Reshaping a minibinder against a SpoOB helical domain

The starting design is a 72-residue minibinder that lays its first and third helices against the helices of its target, a SpoOB alpha-helical domain-containing protein from Bacillales. Every structure and binding outcome here comes from computation, not from experiment.

Target sequence: MMIKEYVMKALDVYTRAKHDLSNQLQMITSYLELEEYDKAKDSGAKWMTVIREEQKLFQLPWPNFLEAVIDHKTRSQNYSWRFEVNTSGDCVSDTFITKQFNCWMDFIHHISATGRQLIEIELYDDQDALEVCFILSGGNYTDIQGNDAFDWELSESILTAKFKINR

Starting design: SPKEYIIELVFAYAKSRIEMLLGHILSEEELEKIEQKVYEKIKELINSGEAKNPDELADKVVEYVIELAKEQ

Computed backbone of the complex, before any changes:
């Protein structure tokens, strides 16, 4: 993906998220005006956790992966996204994790849901390996069968695709 | 203080978005310069009262970040 094309897609994602900023500020400002400082602090802390995990994701040294994340966010507005990032990403093939992510997204793209679904990406260093979990929730997955690309944990309410990357 | 808390939250949001938009284009030094400009703008908007409510503050911050990103 060309750098200019990436920036235009990321600007689209950022612009569409403007209401999130406004909504969070309205809520927190209202708590402050009512002198409900514990509630303001709790809400702010939860929001900062979401922001910080996303920031850690975009600091990873995986440009092709990050381009794929932005591309998918641009093409579908039916997902919310959450991240848990506990890795520097060093010594991990950008090409391989991008391939795995695209495989996951292609698989879940065909799953119908009546409402908004949540995609979670969890990245954890475990000694000599990176553990990766792709998680989908918010739908009904009773009849979904996994494939041989991942180690699956399947339930009616949550799909989890797992794999490890040895370093 | 309440003002300082709001400044902190808005800056953390804006910093995350700047890095998403420009992290692959700019050096760490260049990012820090832009982030400092945004920090000073947020303080100005809040302390001057130019942004009168949360919606207006969000609009002005988003617009400023977009403006800076397009200059790159």

On the binder's first helix, Ile6, Leu9, Val10 and Tyr13 cover a largely nonpolar surface that includes the target's Leu21, Leu25, Leu32 and Trp47, while binder Arg17 pairs with target Glu54. The third helix follows the target from Leu11 to Thr29. Each round makes one change to the reference, the best design so far.

What happens on changing binder Leu21 to Arg, where the leucine rests against target Ala10 and Leu11? The design ranks worse. Arginine touches target Val13 instead, and binder Tyr13 and Arg17 lose their packing against target Tyr14, suggesting that the long, charged side chain unsettles its neighbors.

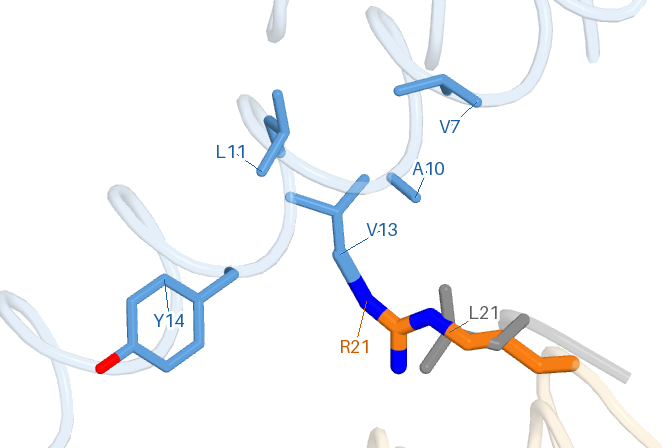
Binder Leu21 to Arg, with the old side chain in gray, the new one in orange, and target Ala10, Leu11, Val13 and Tyr14 in blue. Throughout, dashed lines are the polar contacts of just the one model drawn; the text counts only contacts that most of the models share.

How does Leu21 to Asp fare at the same binder site, beside target Ala10 and Leu11? It ranks about level with the reference. Aspartate lies against target Val13 and Tyr14. Binder Tyr13 gains hydrogen bonds while binder Glu19 and Met20 lose them, so the effects may cancel.

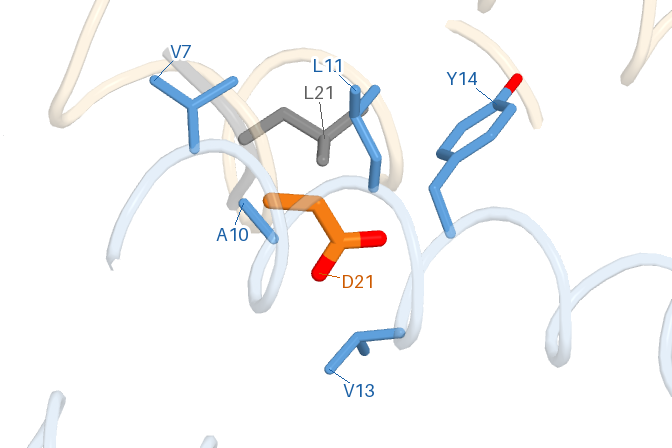
Binder Leu21 to Asp, with target Ala10, Leu11, Val13 and Tyr14.

What about binder Leu21 to Gly, which removes the side chain meeting target Ala10 and Leu11? This is predicted to strengthen binding and becomes the reference. Glycine only grazes target Tyr6, Ala10 and Tyr14. Binder Tyr13 gains a hydrogen bond to target Asp20, but aspartate produced that too, so glycine's backbone freedom may be what lets this region settle.

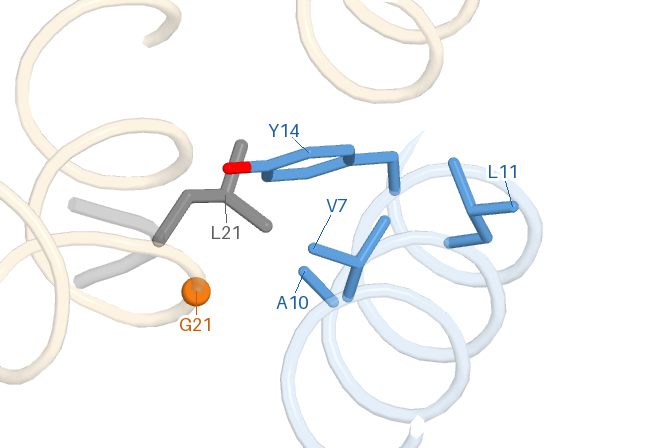
Binder Leu21 to Gly, with target Val7, Ala10, Leu11 and Tyr14.

Binder Ser16 touches target Gln55, so what does Ser16 to Leu do? Predicted binding hardly moves, and serine stays. Leucine reaches target Ile51 as well as Gln55, but binder Met20 loses touch with target Val13, perhaps offsetting the added packing.

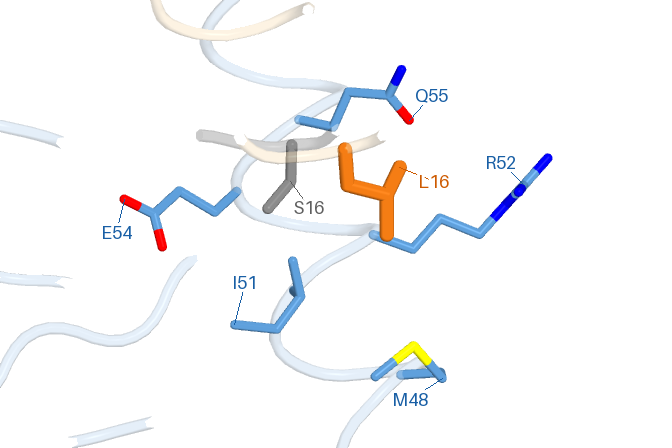
Binder Ser16 to Leu, with target Met48, Ile51 and Gln55.

On the binder's third helix, what follows from Ala58 to Asn, where alanine nestles against target Leu21 and Ser22? The design is predicted to bind far more weakly. Asparagine keeps only the Leu21 contact, and binder Tyr13 loses its hydrogen bond to target Asp20. A larger, polar group probably fits poorly where the helices come so close.

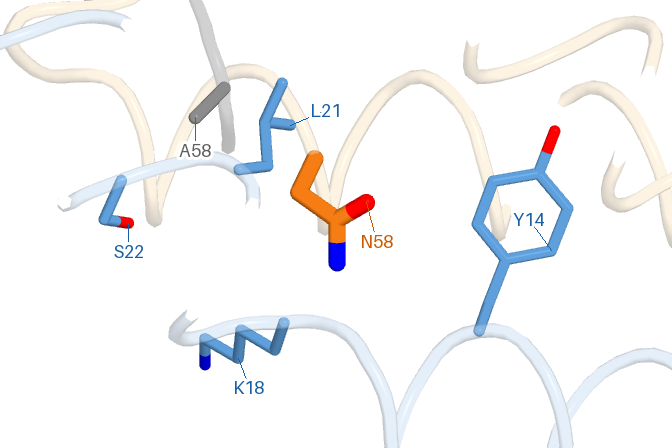
Binder Ala58 to Asn, with target Tyr14, Lys18, Leu21 and Ser22.

Binder Ile6 sits against target Leu25, Thr29 and Leu32. How does Ile6 to Trp compare? It ranks far lower. No reliable placement of the binder emerges, so new contacts cannot be described, though the bulky ring may simply lack room.

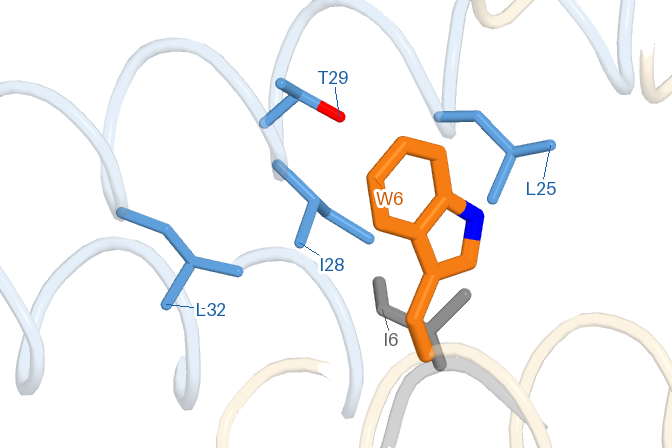
Binder Ile6 to Trp, with target Leu25, Ile28, Thr29 and Leu32.

What comes of binder Val62 to Met, where valine contacts target Tyr14 and Lys18? The design is predicted to bind more tightly and takes over as the reference. Methionine keeps both contacts and adds target Ala17 and Leu21, while binder Glu63 forms a salt bridge with target Lys18. The longer, flexible side chain likely fills space that valine cannot reach.

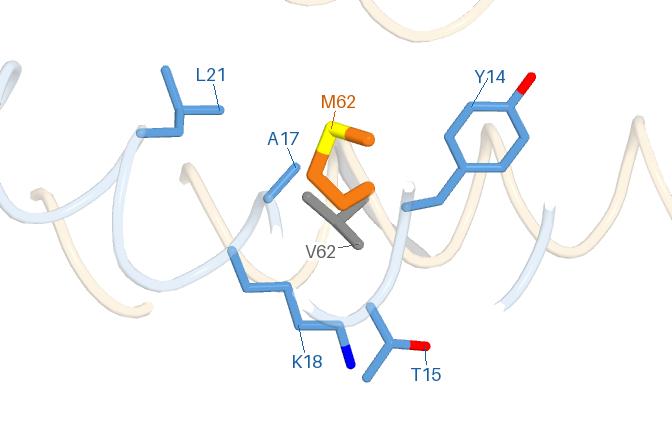
Binder Val62 to Met, with target Tyr14, Ala17, Lys18 and Leu21.

With binder Glu63 both leaning on target Lys18 and pairing with its charge, what does Glu63 to Asp do? It is predicted to be harmless, without displacing the reference. Aspartate gives up the packing but retains the salt bridge, suggesting that charge matters more than length here.

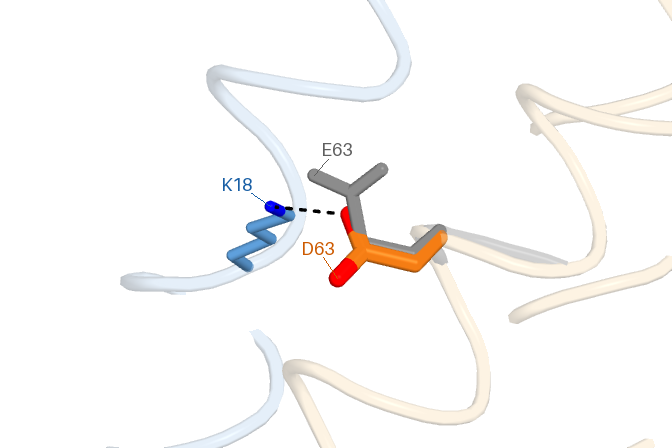
Binder Glu63 to Asp, with target Lys18.

How does binder Ile66 to Met fare, where isoleucine lies against target Leu11 and Tyr14? The ranking is essentially unchanged, and isoleucine remains. Methionine meets the same residues, so either nonpolar side chain seems adequate.

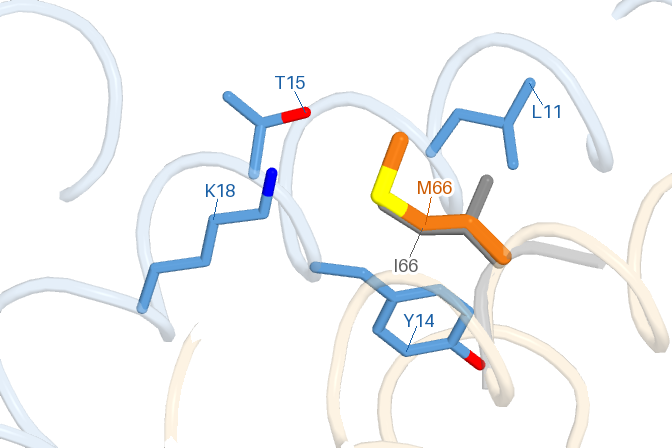
Binder Ile66 to Met, with target Leu11, Tyr14, Thr15 and Lys18.

Binder Asp55 hydrogen-bonds to target Ser22 and Gln26. What is the effect of Asp55 to Leu? Predicted binding stays about the same, and the reference stands. Leucine loses both bonds and merely brushes Ser22. Those bonds may be worth little because water can satisfy the same groups.

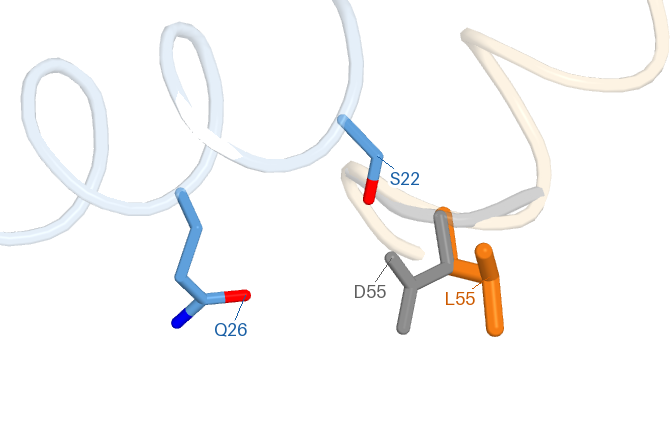
Binder Asp55 to Leu, with target Ser22 and Gln26.

What happens with binder Gly21 to Ala, where glycine lightly touches target Ala10 and Tyr14? The change is predicted to be very harmful. Alanine finds no lasting contact, binder Ile18 loses its backbone hydrogen bond to target Tyr14, and binder Leu22 leaves target Ala10. So large a cost for a methyl group suggests a local backbone shape that suits glycine, although size alone cannot explain the results at this position.

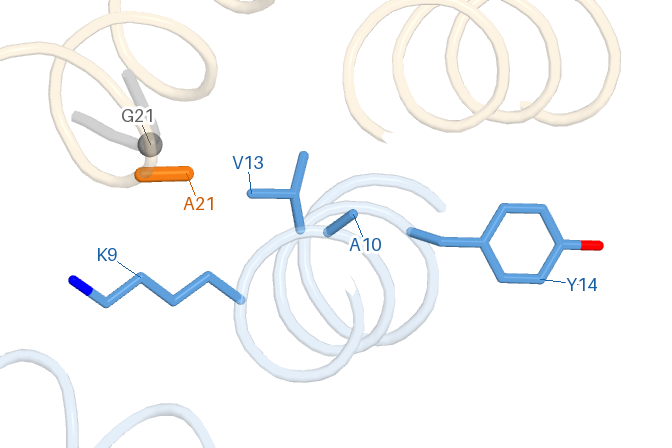
Binder Gly21 to Ala, with target Ala10, Val13 and Tyr14.

Binder Ile25 rests on target Tyr6, so how does Ile25 to Leu compare? It ranks about the same and is not kept. Leucine meets the same ring, which apparently accepts either branching pattern.

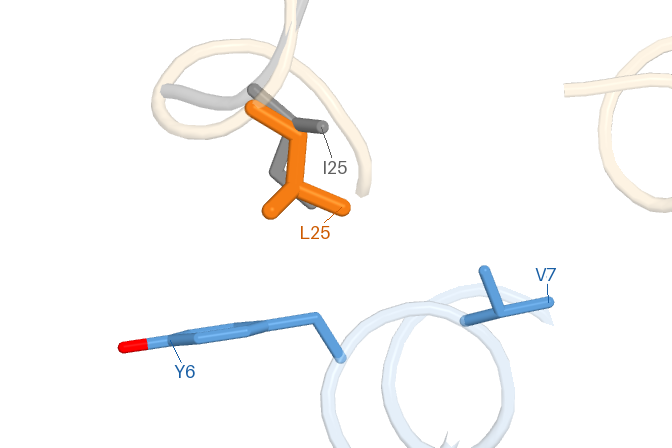
Binder Ile25 to Leu, with target Tyr6 and Val7.

What does binder Leu22 to Glu bring, where leucine contacts target Ala10? The change is predicted to be neutral, and leucine stays. Glutamate lies against target Tyr14 and hydrogen-bonds to it, but binder Arg17 loses its backbone bond to that tyrosine and sits near the like-charged target Lys73. The trade appears even.

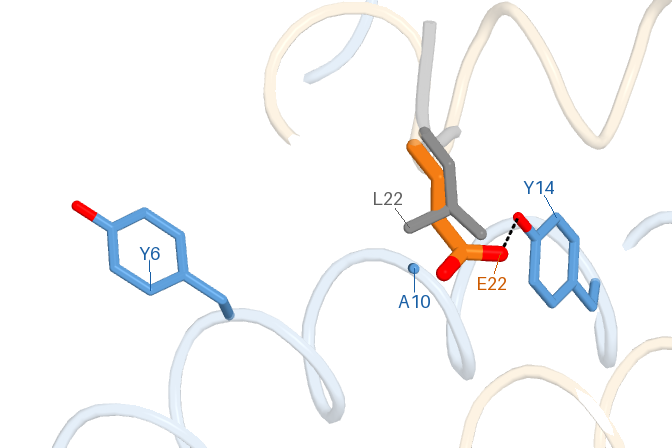
Binder Leu22 to Glu, with target Tyr6, Ala10 and Tyr14.

Binder Met20 lies among target Val13, Glu54, Phe58, Ile70 and Lys73. What follows from Met20 to Leu? The design ranks alongside the reference, which is retained. Leucine keeps the contacts with Val13, Phe58 and Ile70, perhaps the part of methionine's packing that counts.

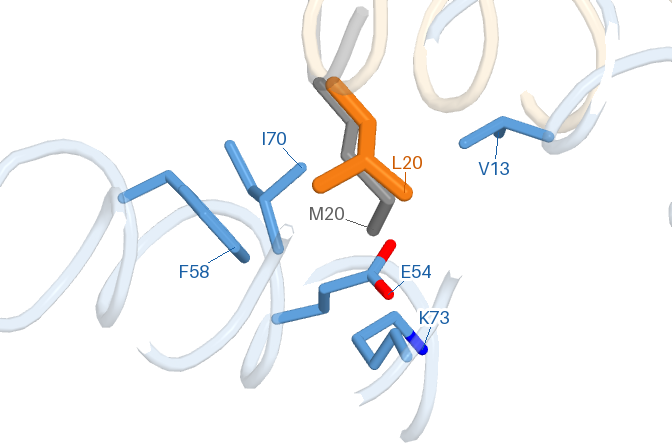
Binder Met20 to Leu, with target Val13, Glu54, Phe58, Ile70 and Lys73.

And binder Met20 to Glu, among those same nonpolar and charged target residues? This ranks higher and becomes the reference. Glutamate still touches target Val13, Phe58 and Ile70, and adds a salt bridge to target Lys73. Since leucine offers similar packing without a gain, the charge pair is the likely benefit, apparently outweighing repulsion from nearby target Glu54. New contacts from binder Ala12 to target Ile51 and Gln55 may also contribute.

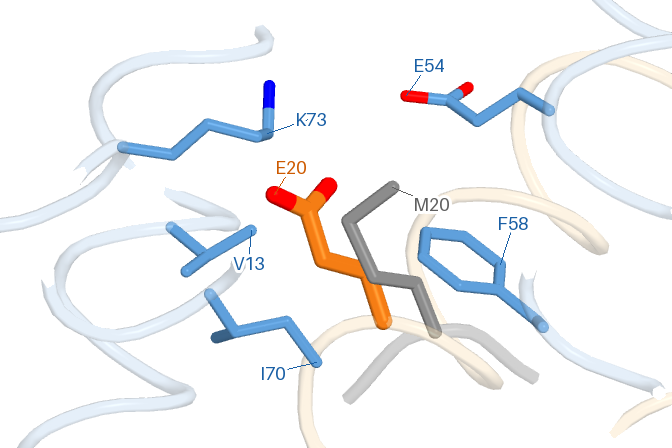
Binder Met20 to Glu, with target Val13, Glu54, Phe58, Ile70 and Lys73.

With Glu20 in the binder, what does Ile66 to Met do, where isoleucine still meets target Leu11 and Tyr14? Predicted binding is again little altered, and the change is dropped. Methionine preserves both contacts, which probably explains the tie, although binder Ile6 slips away from target Leu25.

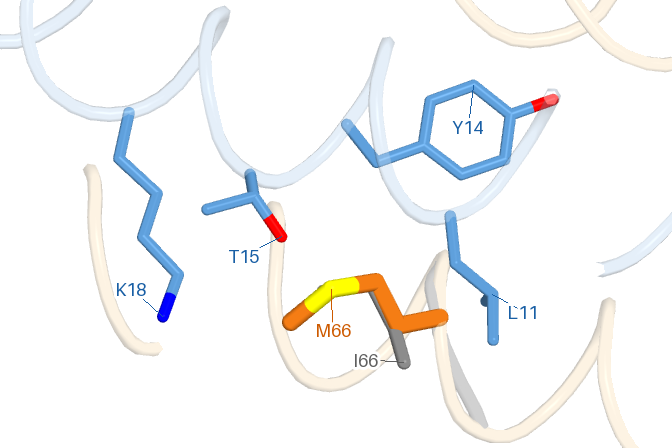
Binder Ile66 to Met, with target Leu11, Tyr14, Thr15 and Lys18.

The best design carries Leu21 to Gly, Val62 to Met and Met20 to Glu. It ranks far better than the start, and its interface is predicted with confidence.

Final design: SPKEYIIELVFAYAKSRIEEGLGHILSEEELEKIEQKVYEKIKELINSGEAKNPDELADKVMEYVIELAKEQ

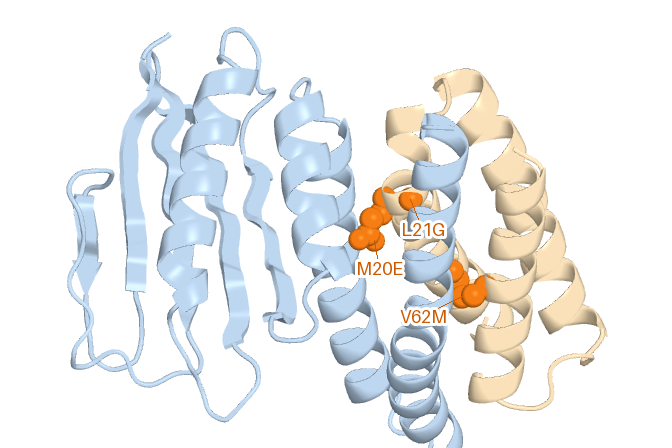
The whole final complex, with the target in pale blue, the binder in pale orange and the side chains that differ from the start as orange spheres.

Against this target, the predictions favor closely fitted nonpolar packing with well-placed charges. Binder Ile6, Leu9, Val10 and Tyr13 cover the surface around target Leu21, Leu25 and Trp47, though of these only Ile6 is varied. The favored binder has a small residue at 58, a long, flexible nonpolar one at 62, glycine at 21, and at 20 a glutamate that both packs and reaches target Lys73.

The predictions tolerate either acid at binder position 63, similar nonpolar side chains at 25 and 66, and the changes tried at 16, 22 and 55. They argue against a bulky ring at 6, a larger polar side chain at 58, and alanine or arginine at 21.